The target is a response regulator from an Ignavibacteria bacterium.

Target sequence: MKRKKILLVEDEKAIQILIVYNLKKFGLEVELKENAESALEYLNHQTDYPDLIISDVLLPGMNGVNFCKVLKNTSEISEIPFILLSSVDYDFYRDGAASAGADLFMTKPFRIKDFLNAINELGIN

Starting nanobody, numbered sequentially along the chain rather than by an antibody scheme: EVQLVESGGGLVQPGGSLRLSCAASGRIDNINDMGWYRQAPGKGRELVAGIMVGIDFSGYADSVKGRFTISRDNAKNTLYLQMNSLRPEDTAVYYCAFRVSYYSGGRPGYDLYWGQGTLVTVSS

Structure prediction before any mutation:
Amino acid sequence: MKRKKILLVEDEKAIQILIVYNLKKFGLEVELKENAESALEYLNHQTDYPDLIISDVLLPGMNGVNFCKVLKNTSEISEIPFILLSSVDYDFYRDGAASAGADLFMTKPFRIKDFLNAINELGIN
Amino acid sequence: EVQLVESGGGLVQPGGSLRLSCAASGRIDNINDMGWYRQAPGKGRELVAGIMVGIDFSGYADSVKGRFTISRDNAKNTLYLQMNSLRPEDTAVYYCAFRVSYYSGGRPGYDLYWGQGTLVTVSS
Repeated sequence: MKRKKILLVEDEKAIQILIVYNLKKFGLEVELKENAESALEYLNHQTDYPDLIISDVLLPGMNGVNFCKVLKNTSEISEIPFILLSSVDYDFYRDGAASAGADLFMTKPFRIKDFLNAINELGIN
Repeated sequence: EVQLVESGGGLVQPGGSLRLSCAASGRIDNINDMGWYRQAPGKGRELVAGIMVGIDFSGYADSVKGRFTISRDNAKNTLYLQMNSLRPEDTAVYYCAFRVSYYSGGRPGYDLYWGQGTLVTVSS
């Protein structure tokens, strides 16, 4: 069975552990980066892109909304589904995420069932 | 150290207009977003309008859409709020805030800088 690969950009250790555990339990491979810059470097060296990108909005350096915009303006990568996660639940951030081209915006905390269902509906498993 | 100073508040009749300004003292790098918040007596502070710097996006609370306009000058250190068609429910202390990201000692973080506020009173 071919495993789908997730690029996860998340800087908080507790959230990293929770998400990685559940994605692997769901049968997915996970590449973890702690900032957008290292994720961009990783993507620049790939011949086989991830099937889904998940990023936190609030990151050090380049924030996740900017990261999303950059990737959606990059033709080879623009078709990869992009989920933004946010601990800040303002319409401003939700609308900004949509403007940047995010395929899904989810607020933290989220139920793991809803998170995995969303990934499944994006066709990842 | 950055200080934000609001100005332009005052007393205005319903239907009137005010223009708020927020000037930053000092250099600010890595601004993620800027915004105007307001706090009416006895209520929590709410976001009124914001700019996401990196994607050139402006957003508004539903209560002010079509009436308020957020903008900034090309120097990046002054934020404005044009408030038109003012209503009594717009009465509040208005605060500007800048959210700034940093990466210190290998650890991510952000700071939220607030101004001291400027009072807007909309009354007959």

All the structures and binding outcomes here are computed predictions, not measurements.

The first mutant changes binder glycine 50 to tryptophan, in CDR2, and is predicted to diminish binding sharply. Gly50 only grazes the target's Phe92, and with tryptophan there, no reliable complex emerges. The likely reason is that so large a side chain has no room. The starting design remains the template, the best design so far, on which each mutant is built.

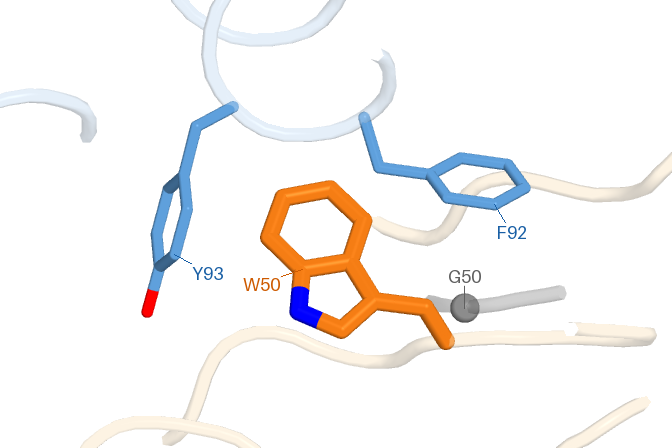
Glycine 50 to tryptophan near the target's Phe92 and Tyr93, with the old side chain gray, the new one orange and target residues blue. These views use one predicted model apiece and draw its polar contacts as dashes; only those that persist from model to model count as bonds in the text.

Changing methionine 52 to tyrosine, also in CDR2, brings a steep fall in predicted binding. Met52 lies against the target's Val65, Phe92, Tyr93 and Gly96, a largely nonpolar helical patch. The tyrosine mutant cannot be placed with confidence, perhaps because a ring tipped with a hydroxyl is too long or too polar for this spot.

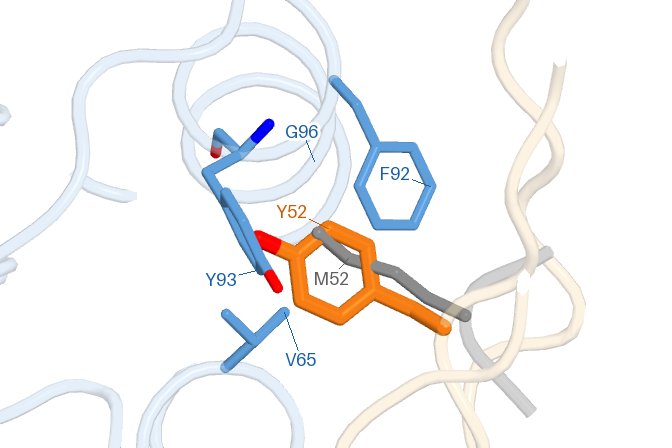
Methionine 52 to tyrosine, with the target's Val65, Phe92, Tyr93 and Gly96.

With CDR2 glycine 54 to alanine, predicted binding is essentially unchanged. The added methyl group turns a faint touch on the target's Asn66 into packing. However, binder Ile55 lets go of that same asparagine, and binder Pro108 leaves the target's Asp11. Gains and losses seem to cancel, and the template keeps its glycine.

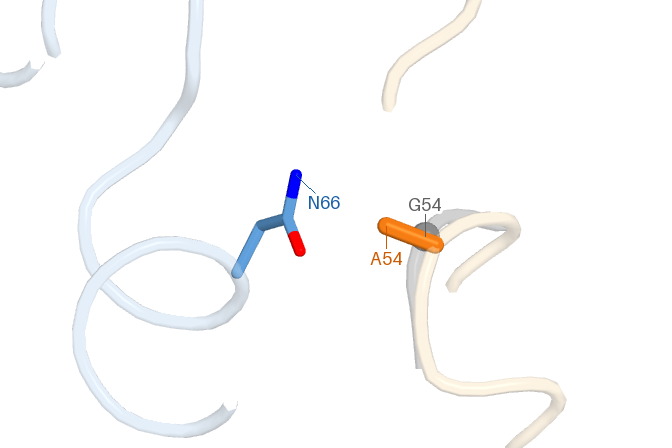
Glycine 54 to alanine beside the target's Asn66.

The next mutant pairs phenylalanine 57 to leucine in CDR2 with serine 101 to threonine in CDR3, and modelled binding drops greatly. Phe57 covers the target's Phe92, Asp95, Gly96 and Ser99, while Ser101 hydrogen-bonds to the backbone of target Gly61. The mutant has no dependable binding position. Leucine may cover the helix less well than a flat ring, or threonine's methyl may crowd the loop, but the pair does not tell us which.

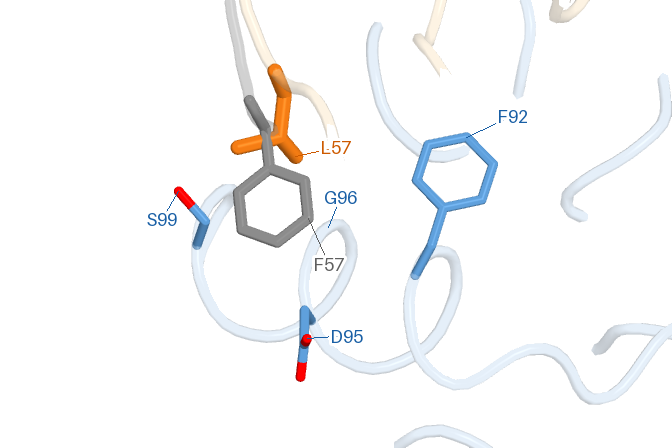
Phenylalanine 57 to leucine, with the target's Phe92, Asp95, Gly96 and Ser99.

Glycine 109 to arginine, in CDR3, is predicted to boost binding. Neither residue makes a lasting contact with the target. The difference appears next door, where binder Tyr110 now hydrogen-bonds to target Asp11 and packs against Asp11 and Leu59. Replacing a flexible glycine may steady the loop and position the tyrosine. This mutant becomes the template.

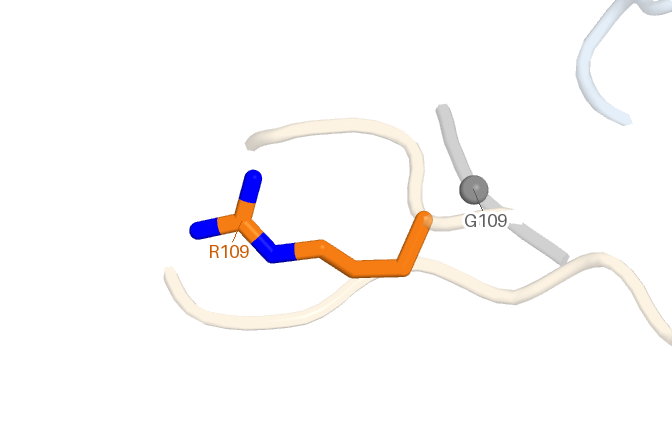
Glycine 109 to arginine, with no target residue close enough to be drawn.

When CDR2 glycine 59 goes to proline, expected binding is greatly diminished. Gly59 only brushes the target's Phe92, yet the mutant yields no trustworthy complex. Proline restricts the backbone and lacks an amide hydrogen, so it may distort the stretch that presents binder Phe57.

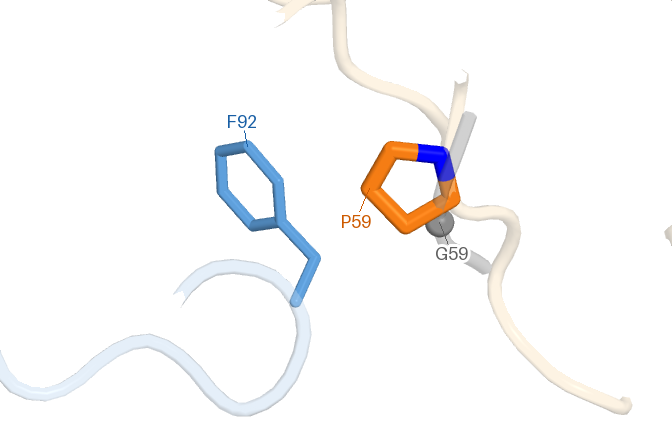
Glycine 59 to proline near the target's Phe92.

Aspartate 33 to phenylalanine in CDR1, together with tyrosine 103 to glycine in CDR3, is predicted to diminish binding severely. In the template, Asp33 rests on the target's Phe92 and hydrogen-bonds to Tyr93, and Tyr103 leans on target Pro60. The mutant settles into no clear arrangement. One change replaces a hydrogen-bond acceptor with bulk and the other removes a packing ring, so either could be responsible.

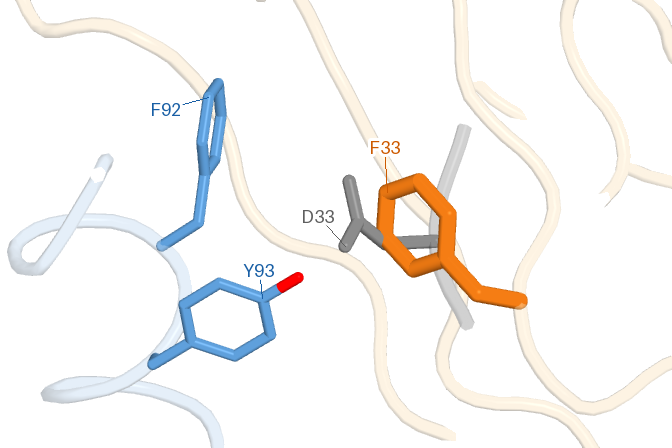
Aspartate 33 to phenylalanine, with the target's Phe92 and Tyr93.

Asparagine 32 to aspartate in CDR1, combined with serine 101 to asparagine, gives a boost in predicted binding. Asn32 packs on the target's Leu58, whereas Asp32 lies against target Asn63 and hydrogen-bonds to it. Ser101 only skims the target loop in this template, but Asn101 hydrogen-bonds to the backbone of Leu59 and Gly61. Some packing is lost: binder Met52 on Val65, Arg99 on Leu58 and Pro108 on Asp11. The new polar contacts plausibly outweigh this, though neither change can take the credit alone. Both enter the template.

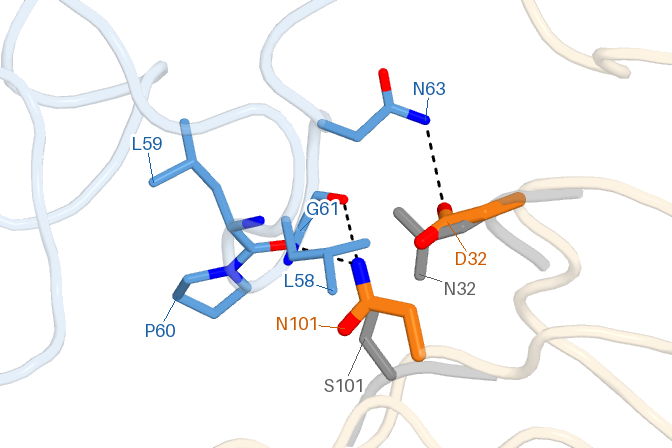
Asparagine 32 to aspartate and serine 101 to asparagine, with the target's Leu58, Leu59, Pro60, Gly61 and Asn63.

A mutant with isoleucine 55 to serine and phenylalanine 57 to glutamine suffers a large loss of computed binding. Ile55 sits against the target's Val65, Asn66, Lys69 and Gly96, its backbone hydrogen-bonded to Lys69, and Phe57 covers the neighboring stretch from Phe92 to Ser99. With both made polar, no convincing complex forms. This suggests that the helices need nonpolar cover from CDR2, without showing which side chain matters more.

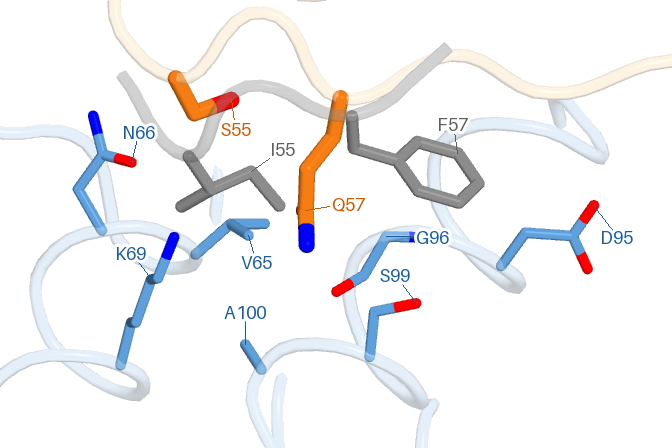
Isoleucine 55 to serine and phenylalanine 57 to glutamine, with target residues including Val65, Asn66, Lys69, Asp95, Gly96 and Ser99.

Reverting arginine 109 to glycine is predicted to diminish binding. The glycine makes a backbone-to-backbone hydrogen bond with target Gly61, which arginine does not. But binder Tyr110 loses its hydrogen bond to Asp11 and its packing on Leu59, and binder Ile55 leaves Asn66. This fits an indirect role for Arg109, which stays.

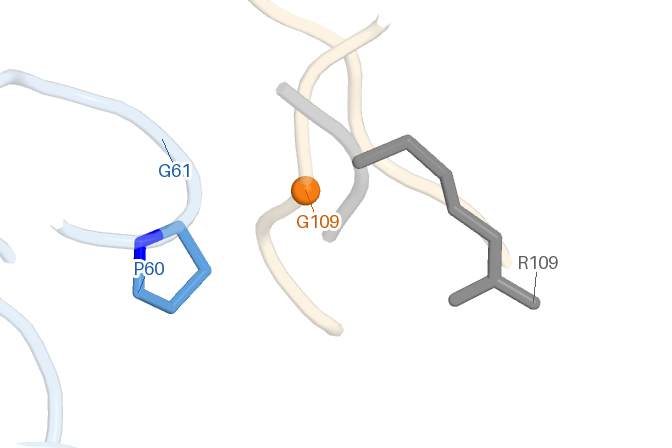
Arginine 109 to glycine near the target's Pro60 and Gly61, with the old binder laid onto the new pose.

Changing CDR3 arginine 99 to lysine also lowers modelled binding. Arg99 hydrogen-bonds to the target's Tyr93, while Lys99 merely grazes target Leu58, and binder Tyr110 loses its bond to Asp11. The charge is the same, so in this setting arginine's longer reach and broader hydrogen-bonding group probably matter.

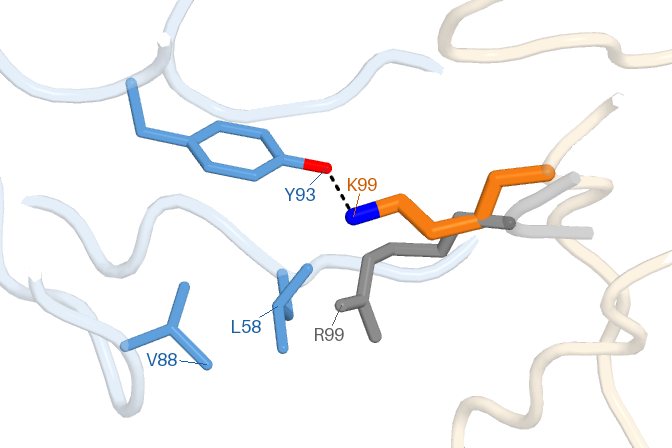
Arginine 99 to lysine, with the target's Leu58, Val88 and Tyr93.

Arginine 99 to asparagine plus tyrosine 110 to isoleucine, both in CDR3, is predicted to diminish binding greatly. The short Asn99 hardly reaches the target's Leu58 and Tyr93, and the hydrogen bond to Tyr93 is gone. Ile110 still packs on target Leu58 and Leu59, but gives up tyrosine's contact with Pro60 and has no hydroxyl for Asp11. Both losses may contribute.

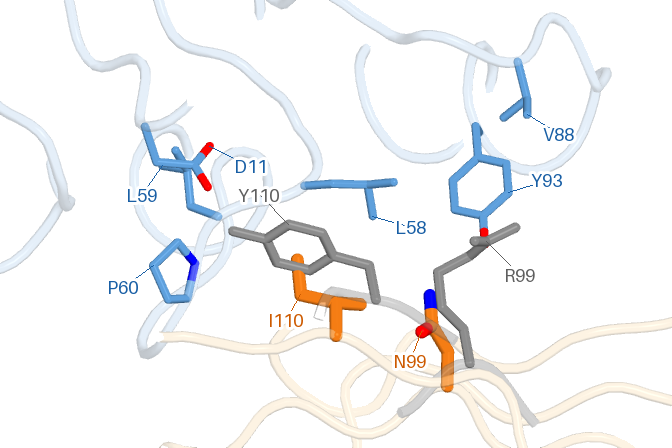
Arginine 99 to asparagine and tyrosine 110 to isoleucine, with the target's Asp11, Leu58, Leu59, Pro60, Val88 and Tyr93.

Isoleucine 51 to tyrosine, in CDR2, boosts predicted binding. Old and new residues alike make only glancing contact with the target's Phe92, so the contacts do not explain the gain. Tyr51 joins the template.

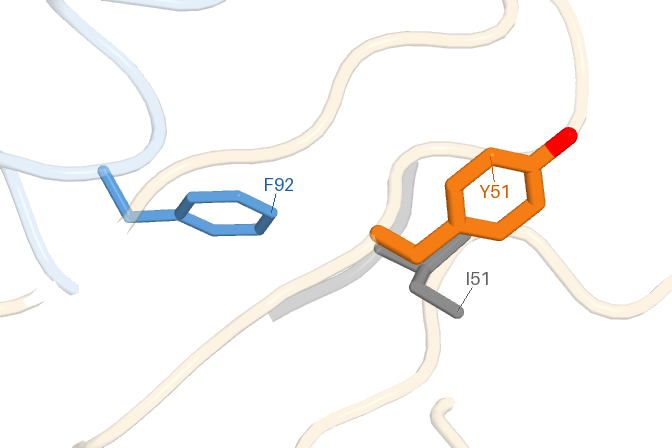
Isoleucine 51 to tyrosine near the target's Phe92.

Aspartate 32 to glutamate with glycine 59 to arginine cuts expected binding sharply. Glu32 keeps the hydrogen bond and packing with target Asn63. Arg59 goes well beyond glycine's light touch, packing on the target's Asp91, Phe92 and Asp95 and forming salt bridges with the aspartates. Yet binder Tyr110 loses its hold on Asp11 and Leu59. Either longer side chain might nudge the binder out of register: attractive local contacts need not improve the whole interface.

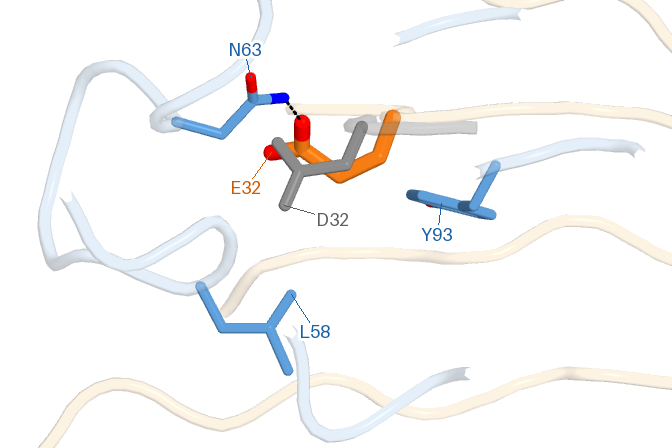
Aspartate 32 to glutamate, with the target's Leu58, Asn63 and Tyr93.

Arginine 109 to glycine, now in the template carrying Tyr51, is again predicted to diminish binding. Neither residue holds onto the target here. As before, binder Tyr110 loses Asp11 and Leu59, and binder Ile55 loses Asn66, which strengthens the inference that position 109 acts through the shape of its loop.

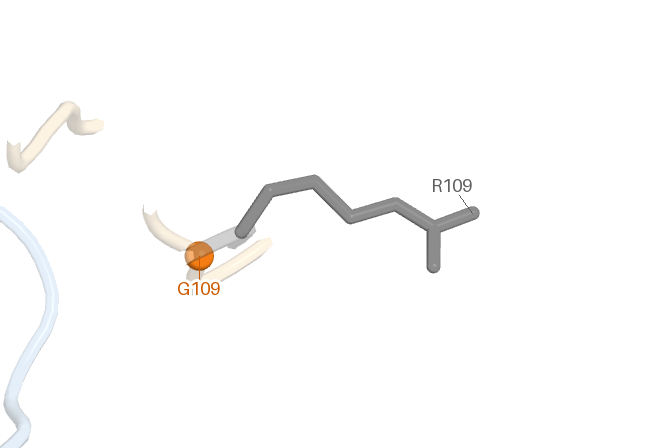
Arginine 109 to glycine, with no target residue near enough to show.

On this same template, arginine 99 to lysine brings a large drop in computed binding. Lys99 trades the hydrogen bond with target Tyr93 for bonds to the backbone of Leu59 and Gly61. Binder Leu47 gains packing on Tyr90 and Met52 on Val65, but binder Asp33 leaves Phe92, and Ile55 loses Val65 and its backbone bond to Lys69. Binder Asp62 also comes close to the like-charged target Asp91. The rearrangement apparently costs more than it returns, and the template keeps Arg99.

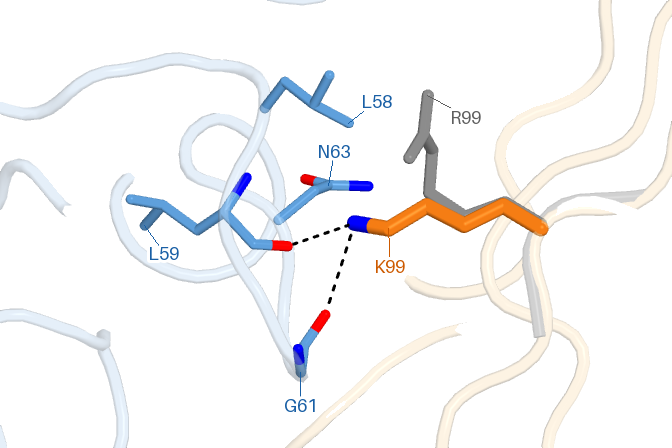
Arginine 99 to lysine, with the target's Leu58, Leu59, Gly61 and Asn63 and the old binder laid onto the new pose.

Methionine 52 to phenylalanine together with arginine 99 to lysine is predicted to boost binding. The binder shifts on the target. Phe52 keeps methionine's contacts with target Phe92, Tyr93 and Gly96 and extends to Asn63 and Val65. Lys99 gives up Tyr93, packs on Leu58 and hydrogen-bonds to the backbone of Leu59 and Gly61. Binder Asp32 gains a bond to the backbone of Asn63, Leu47 packs on Tyr90, and the backbone of Asp62 bonds to Asp91. Meanwhile binder Asp33 loses Phe92 and Tyr93, and Ile55 loses its backbone bond to Lys69.

Since Lys99 alone fares much worse on this template, Phe52 makes the difference in its company, probably by filling the nonpolar patch in the shifted position. Phe52 is not tested with Arg99. The earlier result with tyrosine may reflect its hydroxyl or its different background. Both changes are kept.

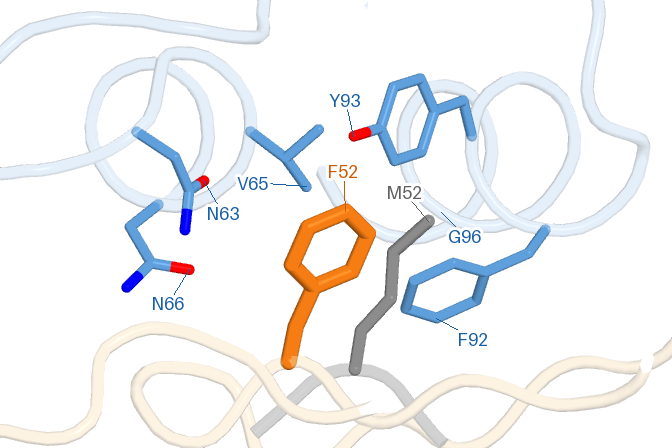
Methionine 52 to phenylalanine, with the target's Asn63, Val65, Asn66, Phe92, Tyr93 and Gly96.

This mutant is the best design overall. It carries Asp32, Tyr51, Phe52, Lys99, Asn101 and Arg109, has a confidently modelled interface, and is predicted to bind far better than the starting nanobody.

Final sequence: EVQLVESGGGLVQPGGSLRLSCAASGRIDNIDDMGWYRQAPGKGRELVAGYFVGIDFSGYADSVKGRFTISRDNAKNTLYLQMNSLRPEDTAVYYCAFKVNYYSGGRPRYDLYWGQGTLVTVSS

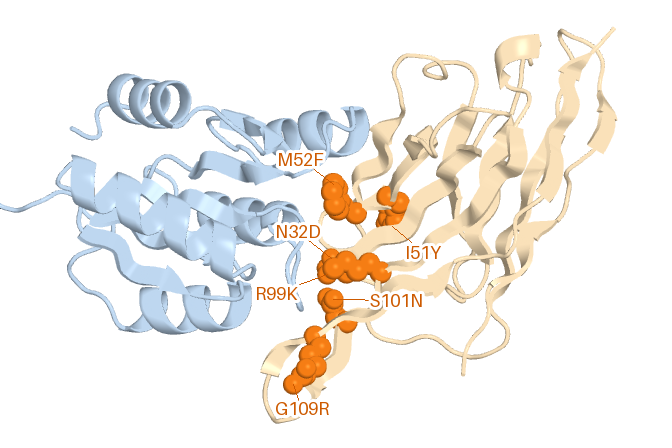
The whole final complex, with the target pale blue, the binder pale orange and the side chains that differ from the start as orange spheres.

On this target, the predictions favor nonpolar cover for the helical surface around Val65, Phe92, Tyr93 and Gly96. Binder Phe52 and Phe57 supply it, flanked by Ile55 on target Asn66 and Lys69 and by framework Leu47 on Tyr90 and Phe92. At the edge, framework Lys65 forms a salt bridge with target Asp95.

For the target loop from Leu58 to Asn63, they favor hydrogen-bonding side chains: an aspartate at binder position 32 for Asn63, and donors at 99 and 101 for the exposed backbone. Lysine at 99 is favored only alongside Phe52, and arginine is preferred with Met52. Binder Tyr110 covers target Leu58, Leu59 and Pro60. Arg109 and Tyr51 are favored despite making little or no contact.

The predictions argue against tryptophan at binder position 50, tyrosine at 52, proline at 59 and glycine at 109. They also disfavor making 55 and 57 polar together, shortening 99 and 110 together, and pairing Glu32 with Arg59, however appealing its salt bridges look.